# Editing a nanobody against a Methanospirillum protein adenylyltransferase

The target is a protein adenylyltransferase from Methanospirillum, and the sequence used here may represent a single domain. The site considered is a largely helical surface near the N-terminus, together with neighbouring loops and the C-terminal end of the chain.

Target sequence: MNRVDTCDEIRDIINLHRKNLQKKYHITRIGIFGSAARNDLKDTSDIDILVEFDQSVGFFLMSHLQNEMRLLLGRDVDLTTPGALHPLLRSSIMEDIVYV

The binder is a nanobody (VHH), whose framework carries three variable loops, CDR1, CDR2 and CDR3.

Starting sequence: QVQLVESGGALVQPGGSLRLSCAASGFTVSTYGMRWYRQAPGKEREWVAYIFSRADQTTYEDSVKGRFTISRDDARNTVYLQMNSLKPEDTAVYYCAKHQNRRRYPPEFSWGQGTQVTVSS

Predicted complex (target, then binder):
Amino acid sequence: MNRVDTCDEIRDIINLHRKNLQKKYHITRIGIFGSAARNDLKDTSDIDILVEFDQSVGFFLMSHLQNEMRLLLGRDVDLTTPGALHPLLRSSIMEDIVYV
Amino acid sequence: QVQLVESGGALVQPGGSLRLSCAASGFTVSTYGMRWYRQAPGKEREWVAYIFSRADQTTYEDSVKGRFTISRDDARNTVYLQMNSLKPEDTAVYYCAKHQNRRRYPPEFSWGQGTQVTVSS
Repeated sequence: MNRVDTCDEIRDIINLHRKNLQKKYHITRIGIFGSAARNDLKDTSDIDILVEFDQSVGFFLMSHLQNEMRLLLGRDVDLTTPGALHPLLRSSIMEDIVYV
Repeated sequence: QVQLVESGGALVQPGGSLRLSCAASGFTVSTYGMRWYRQAPGKEREWVAYIFSRADQTTYEDSVKGRFTISRDDARNTVYLQMNSLKPEDTAVYYCAKHQNRRRYPPEFSWGQGTQVTVSS
């Protein structure tokens, strides 16, 4: 039901749930990039999120986190990590990033 | 100049109800997410309720779900917190706040003095 429409709302909702998310998924840092970070979300836009972890996490934990964020934010979420960033996109992503 | 003025706090018995108001000036409440916080004696300030720029979208801290309702009146530029089934653990100073897209120092939030809610058996 609830859908975020701005970068600030994404930050708000994540931060309201920050402690639970960090404990459950071993997160150390969360960043928003892409159209969400530029306040350029359209009705069908996904939210691009970069996460960092304090330990190795597997595909299933990543998928569960992605789904939990989708439910909290009311939009599809595309999670990535620093190591999974395409080298050609890293500079532009890091220029746009808004940490939570 | 952005201003937020909280009111409506009182002493009530457990099970009672209160409606808090947050009158805003210097910005339009419907264009931002608005939230209520509370701070109990000896504790950190914690969020209570959040209303999105779309007024029919709201979310709550777990301990108040089903008892508290955040709403707003765009014509009066005012945000409300309806508190029902009050418990002693709801005793706190209540503050409203506006989250901004930009971060500045000093902080971008305007905090009034808050409004005291005391729930005493």

Residues are numbered sequentially along each chain, not by an antibody scheme. Each mutant is compared with the baseline, the best design up to that point. All structures and binding changes are computational predictions, not laboratory observations.

## 1. Y50V

Replacing Tyr50 in the binder's CDR2 with valine gives a predicted loss of affinity. Neither the starting design nor the mutant can be placed reliably on the target, so contacts cannot explain the difference. Tyr50 stays.

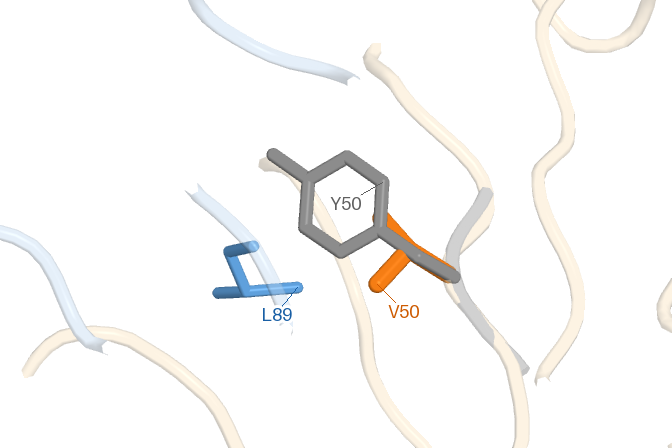
Y50V near target Leu89, with the old binder laid onto the new pose, the old side chain in gray, the new one in orange and the target in blue. The close-ups each come from a single predicted structure, whose polar contacts are dashed; some don't hold up in repeat predictions, and the text doesn't count them.

## 2. G33D

With aspartate in place of Gly33 in CDR1, predicted affinity falls. The edit adds bulk and negative charge where there was no side chain, but the binding mode remains uncertain and neither property can be singled out. The starting design remains the baseline.

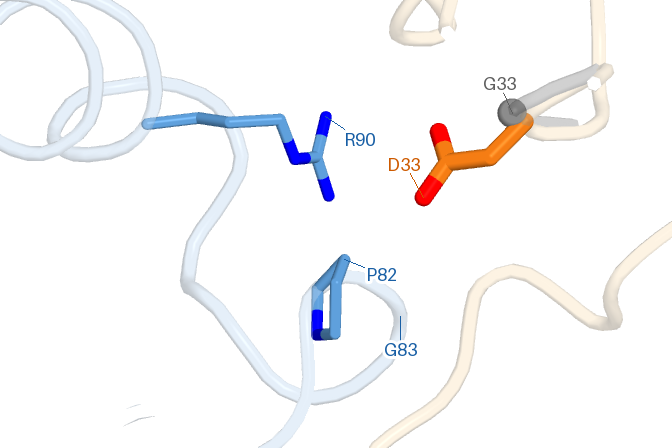
G33D with target Pro82, Gly83 and Arg90, the old binder superimposed on the new pose.

## 3. D56E

Lengthening Asp56 in CDR2 to glutamate brings a predicted gain. The nanobody now has a well-defined position on the target, yet its Glu56 makes no persistent contact there. The charge is the same, and no direct interaction accounts for the benefit. D56E enters the baseline.

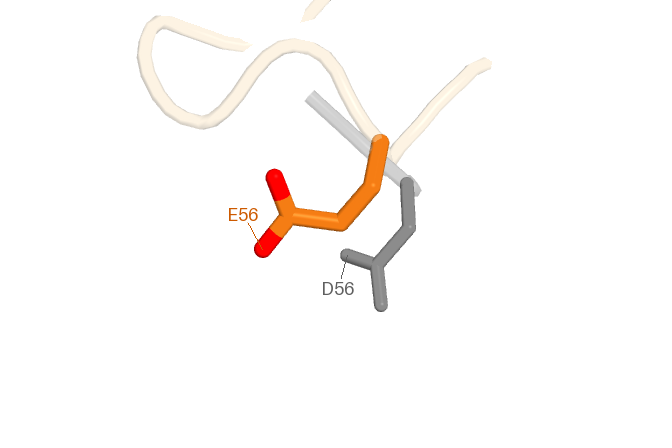
D56E, with no target residue near enough to be drawn.

## 4. G33Y

Tyrosine at binder position 33 causes a large predicted loss. In the baseline, Gly33 just grazes target Asp12, whereas the mutant has no dependable pose. An aromatic ring probably cannot fit so close to the target helix, and glycine is kept.

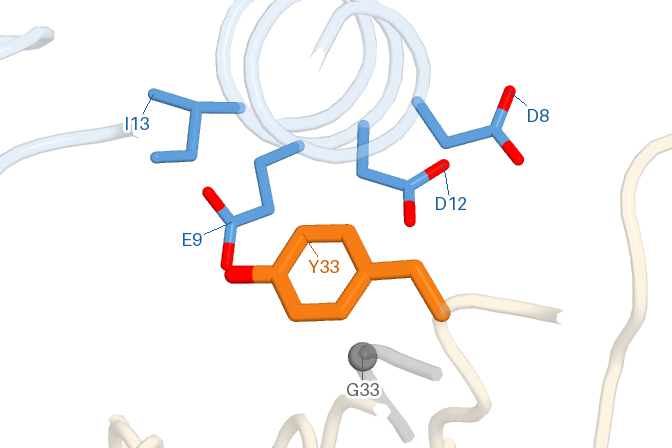
G33Y beside target Asp8, Glu9, Asp12 and Ile13.

## 5. H99K

When His99 in CDR3 becomes lysine, predicted affinity falls sharply. The histidine rests against target Arg11, and with lysine the complex is no longer modelled with confidence. A likely reason is that a compact, mostly neutral ring suits an arginine neighbour better than a flexible, positively charged chain does. The edit is dropped.

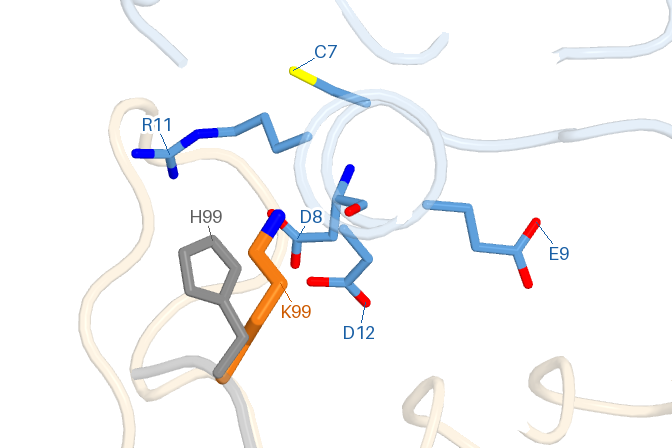
H99K laid onto the earlier design's pose, with target Cys7, Asp8, Glu9, Arg11 and Asp12.

## 6. R104E

Reversing the charge of CDR3 Arg104 with glutamate leaves predicted affinity about the same. The arginine only brushes target Arg11 and Tyr99, while the glutamate residue hydrogen bonds to Arg11 through its backbone. Such a bond needs no particular side chain, which may explain the tolerance. The baseline keeps Arg104.

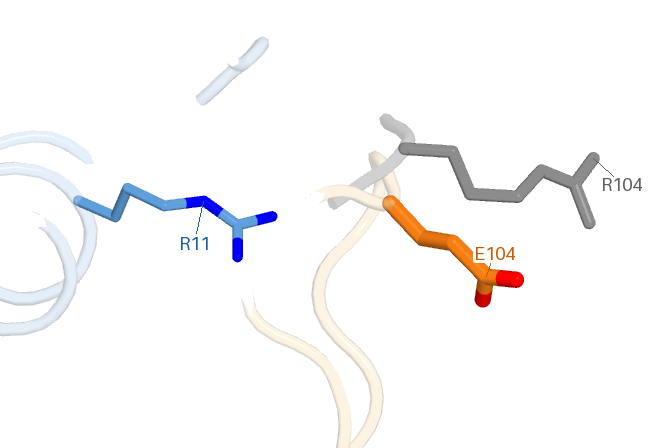
R104E next to target Arg11.

## 7. A55K

Predicted affinity rises when Ala55 in CDR2 becomes lysine. Alanine has no lasting contact with the target, but lysine reaches target Asp5 and Glu9 and forms salt bridges with both.

Nearby, binder Ser53 loses its backbone hydrogen bond to target Glu9. Binder Arg54 gives up its salt bridge with target Asp5, but also no longer lies near the like charge of target Arg3. The new pairing, perhaps helped by reduced repulsion, appears to outweigh the lost bonds. A55K joins D56E in the baseline.

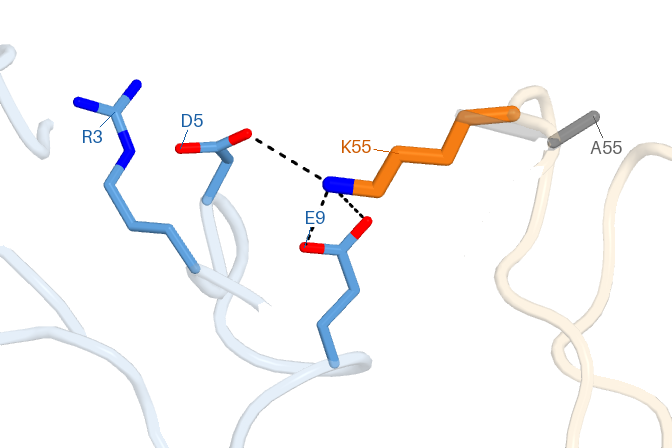
A55K with target Arg3, Asp5 and Glu9.

## 8. E56D

Returning binder Glu56 to aspartate makes no appreciable difference to predicted affinity. Neither residue holds a contact with the target, although binder Phe109 now settles against target Asn15. The earlier advantage of glutamate thus seems to depend on the surrounding sequence, which now includes Lys55. Glu56 is retained.

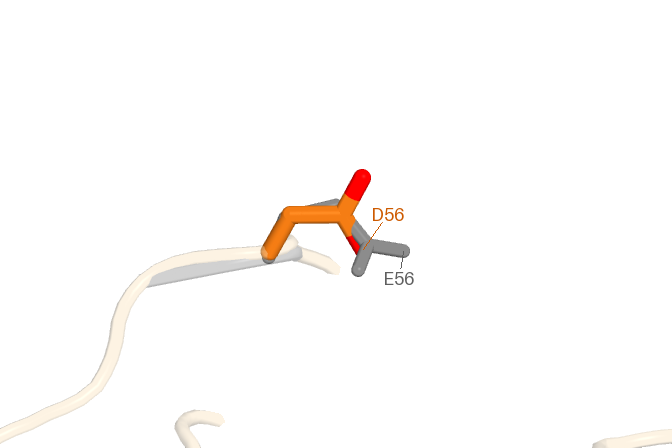
E56D, with no target residue within drawing distance.

## 9. G33P

Proline in place of binder Gly33 produces a predicted loss. Both residues make only glancing contact with target Asp12. Binder Arg102 gains a salt bridge with that aspartate and a hydrogen bond to the backbone of target Asp8, so the contacts alone do not explain the result. Proline may crowd the site or restrict the shape of CDR1, and it is not adopted.

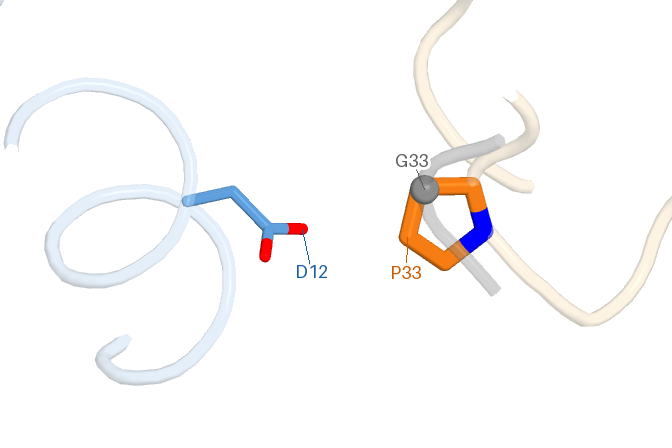
G33P beside target Asp12.

## 10. R104V

With valine replacing binder Arg104, predicted affinity is essentially unchanged. In the current baseline, Arg104 makes a backbone hydrogen bond to target Arg11, and valine preserves it. Positive, negative and hydrophobic side chains fare alike, suggesting that the main chain does the work here. Arg104 stays.

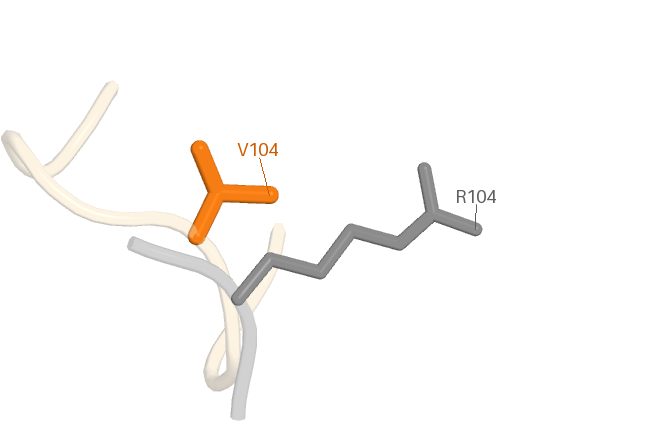
R104V, with no target residue close enough to appear.

## 11. R102D

Changing Arg102 in CDR3 to aspartate yields a predicted gain. Its backbone hydrogen bond to target Arg11 persists, and binder Phe109 comes to lie against target Asn15. That packing also appears with E56D, without benefit, so it is unlikely to be the whole explanation. Plausibly, an acidic residue makes this arginine-rich loop a better electrostatic partner for target Arg11. R102D is carried forward with D56E and A55K.

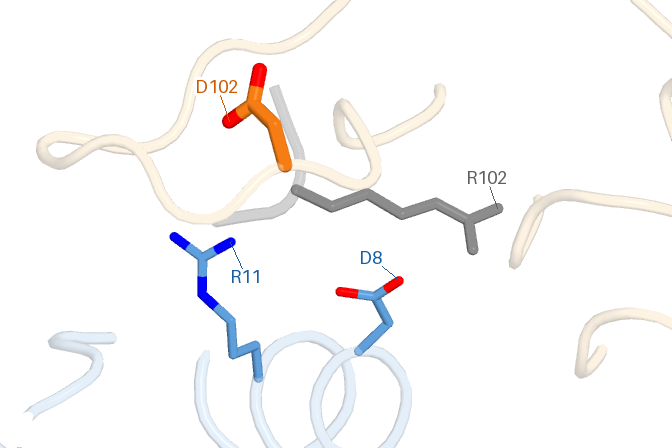
R102D with target Asp8 and Arg11.

## 12. R103P

Predicted affinity falls when CDR3 Arg103 becomes proline. The long arginine lies against target Cys7 and Val98 and hydrogen bonds to the backbone of target Ala37, whereas proline merely skims target Arg11, Val98 and Tyr99.

The effect spreads along the loop. Binder Arg104 loses its backbone hydrogen bond to target Arg11, and binder Tyr105 picks up such a bond but no longer packs against target Tyr99 and Val100. Shorter reach and a rearranged loop probably both contribute. Arg103 is kept.

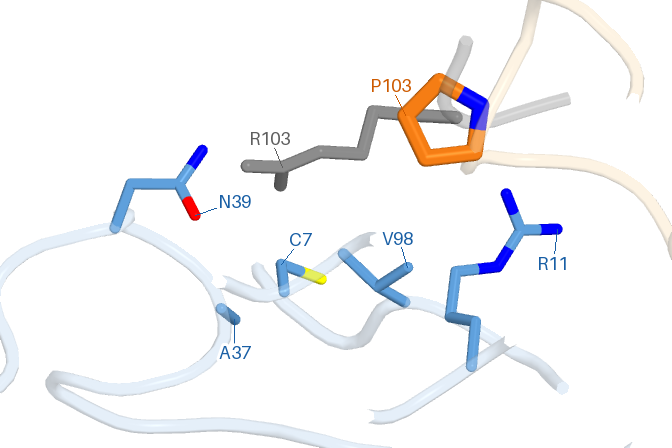
R103P among target Cys7, Arg11, Ala37, Asn39 and Val98.

## 13. G33R

Arginine at binder position 33 leads to a large predicted loss. The light contact of glycine with target Asp12 gives way to an uncertain pose, even though arginine could in principle pair with that acid. Aspartate, tyrosine, proline and arginine all trail glycine, the two largest by the most, which points to limited room. The baseline stands.

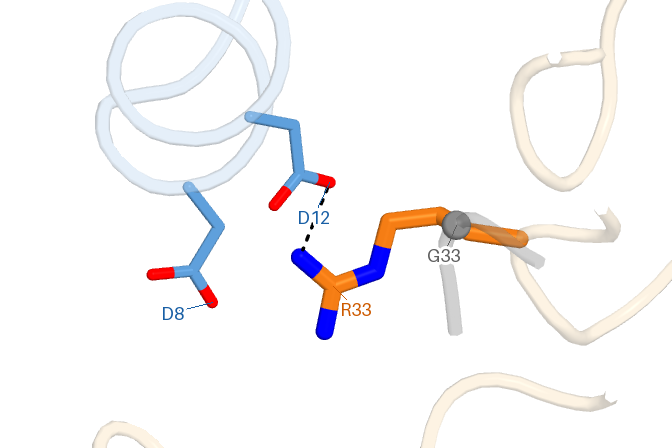
G33R near target Asp8 and Asp12.

## 14. Y50N

Substituting asparagine for binder Tyr50 makes predicted affinity fall steeply. Tyrosine hydrogen bonds to target Asp12 and packs against Asp12, Ile13 and Leu16, while the mutant cannot be placed reliably. Neither polar asparagine nor hydrophobic valine replaces it, suggesting that the position needs the reach and broad surface of the ring, perhaps with its hydroxyl. Tyr50 remains.

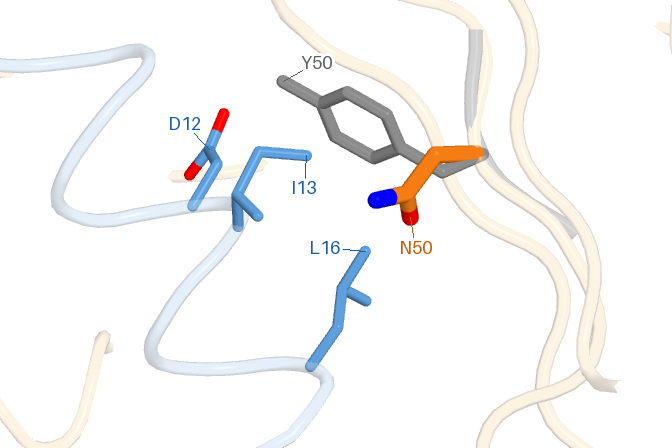
Y50N superimposed on the earlier design's pose, with target Asp12, Ile13 and Leu16.

## 15. Q57K

Exchanging CDR2 Gln57 for lysine is roughly neutral for predicted affinity. Both side chains lie against target Asn2, a contact that apparently accepts either long, flexible residue. The edit is not carried forward.

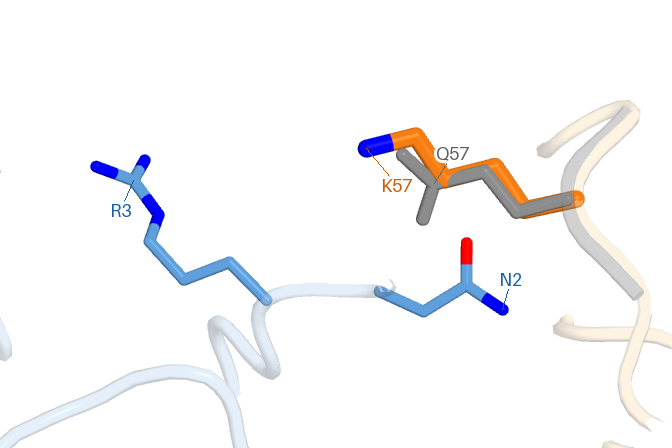
Q57K beside target Asn2 and Arg3.

## 16. R35G

Predicted affinity holds about level when CDR1 Arg35 is cut back to glycine. Its salt bridge with target Asp12 disappears, and binder His99 shifts its packing from target Arg11 to Asp12. Binder Asn101 and Phe109 also lose their contacts with target Asp8 and Asn15, respectively. The contacts do not show why these losses cost so little, a reminder that a modelled salt bridge need not be essential. The baseline retains Arg35.

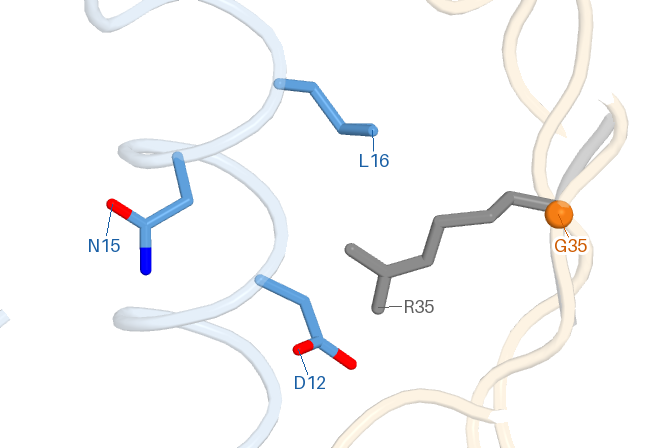
R35G with target Asp12, Asn15 and Leu16.

## 17. K55T

Threonine in place of binder Lys55 results in a predicted loss. Lysine forms salt bridges with target Asp5 and Glu9 and a hydrogen bond to the backbone of target Arg3, and threonine keeps none of them. Binder Arg54 now packs and pairs with target Asp5, while binder His99 loses a hydrogen bond to target Asp12. Like alanine, threonine seems to lack the length and charge to span the acidic pair. Lys55 stays.

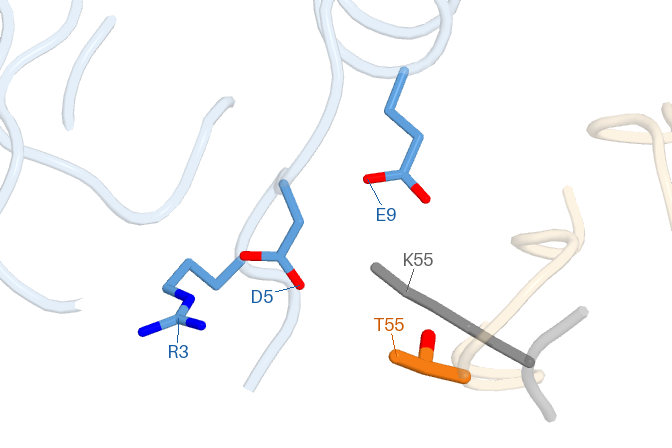
K55T with target Arg3, Asp5 and Glu9.

## The best design and what the target favors

The best design carries A55K, D56E and R102D. It shows a large predicted gain over the start, and its interface is modelled with confidence.

Final sequence: QVQLVESGGALVQPGGSLRLSCAASGFTVSTYGMRWYRQAPGKEREWVAYIFSRKEQTTYEDSVKGRFTISRDDARNTVYLQMNSLKPEDTAVYYCAKHQNDRRYPPEFSWGQGTQVTVSS

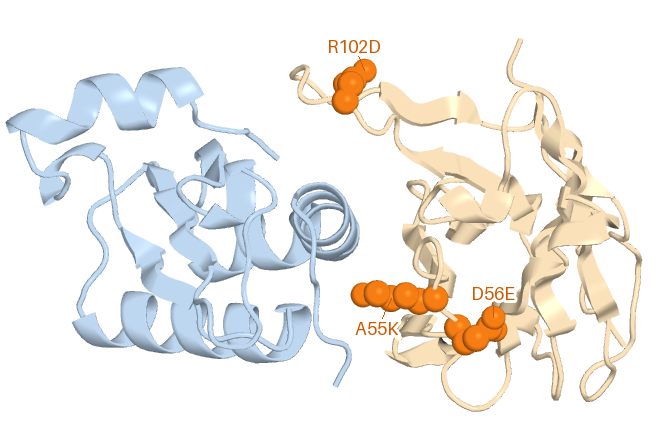
The whole final complex, with the target in pale blue, the binder in pale orange and the side chains that differ from the start as orange spheres.

Against the target helix, the predictions favor binder Tyr50 across target Asp12, Ile13 and Leu16, binder His99 beside target Arg11 and Asp12, and glycine at binder position 33. Binder Trp47 and Phe52 add aromatic packing, and binder Glu44 pairs with target Lys19, although no mutant tests these three.

Around this core, they favor a long, positive side chain at binder position 55 for target Asp5 and Glu9, and aspartate over arginine at position 102 near target Arg11. In CDR3 they favor the reach of Arg103, with a loop shape that keeps Tyr105 against target Tyr99 and Val100. Binder positions 35, 57 and 104 tolerate the replacements tried, and position 56 accepts either acid once Lys55 is present.

The binder changes to avoid, according to the predictions, are added bulk at 33, a small side chain at 50, a short uncharged one at 55, lysine at 99 and proline at 103.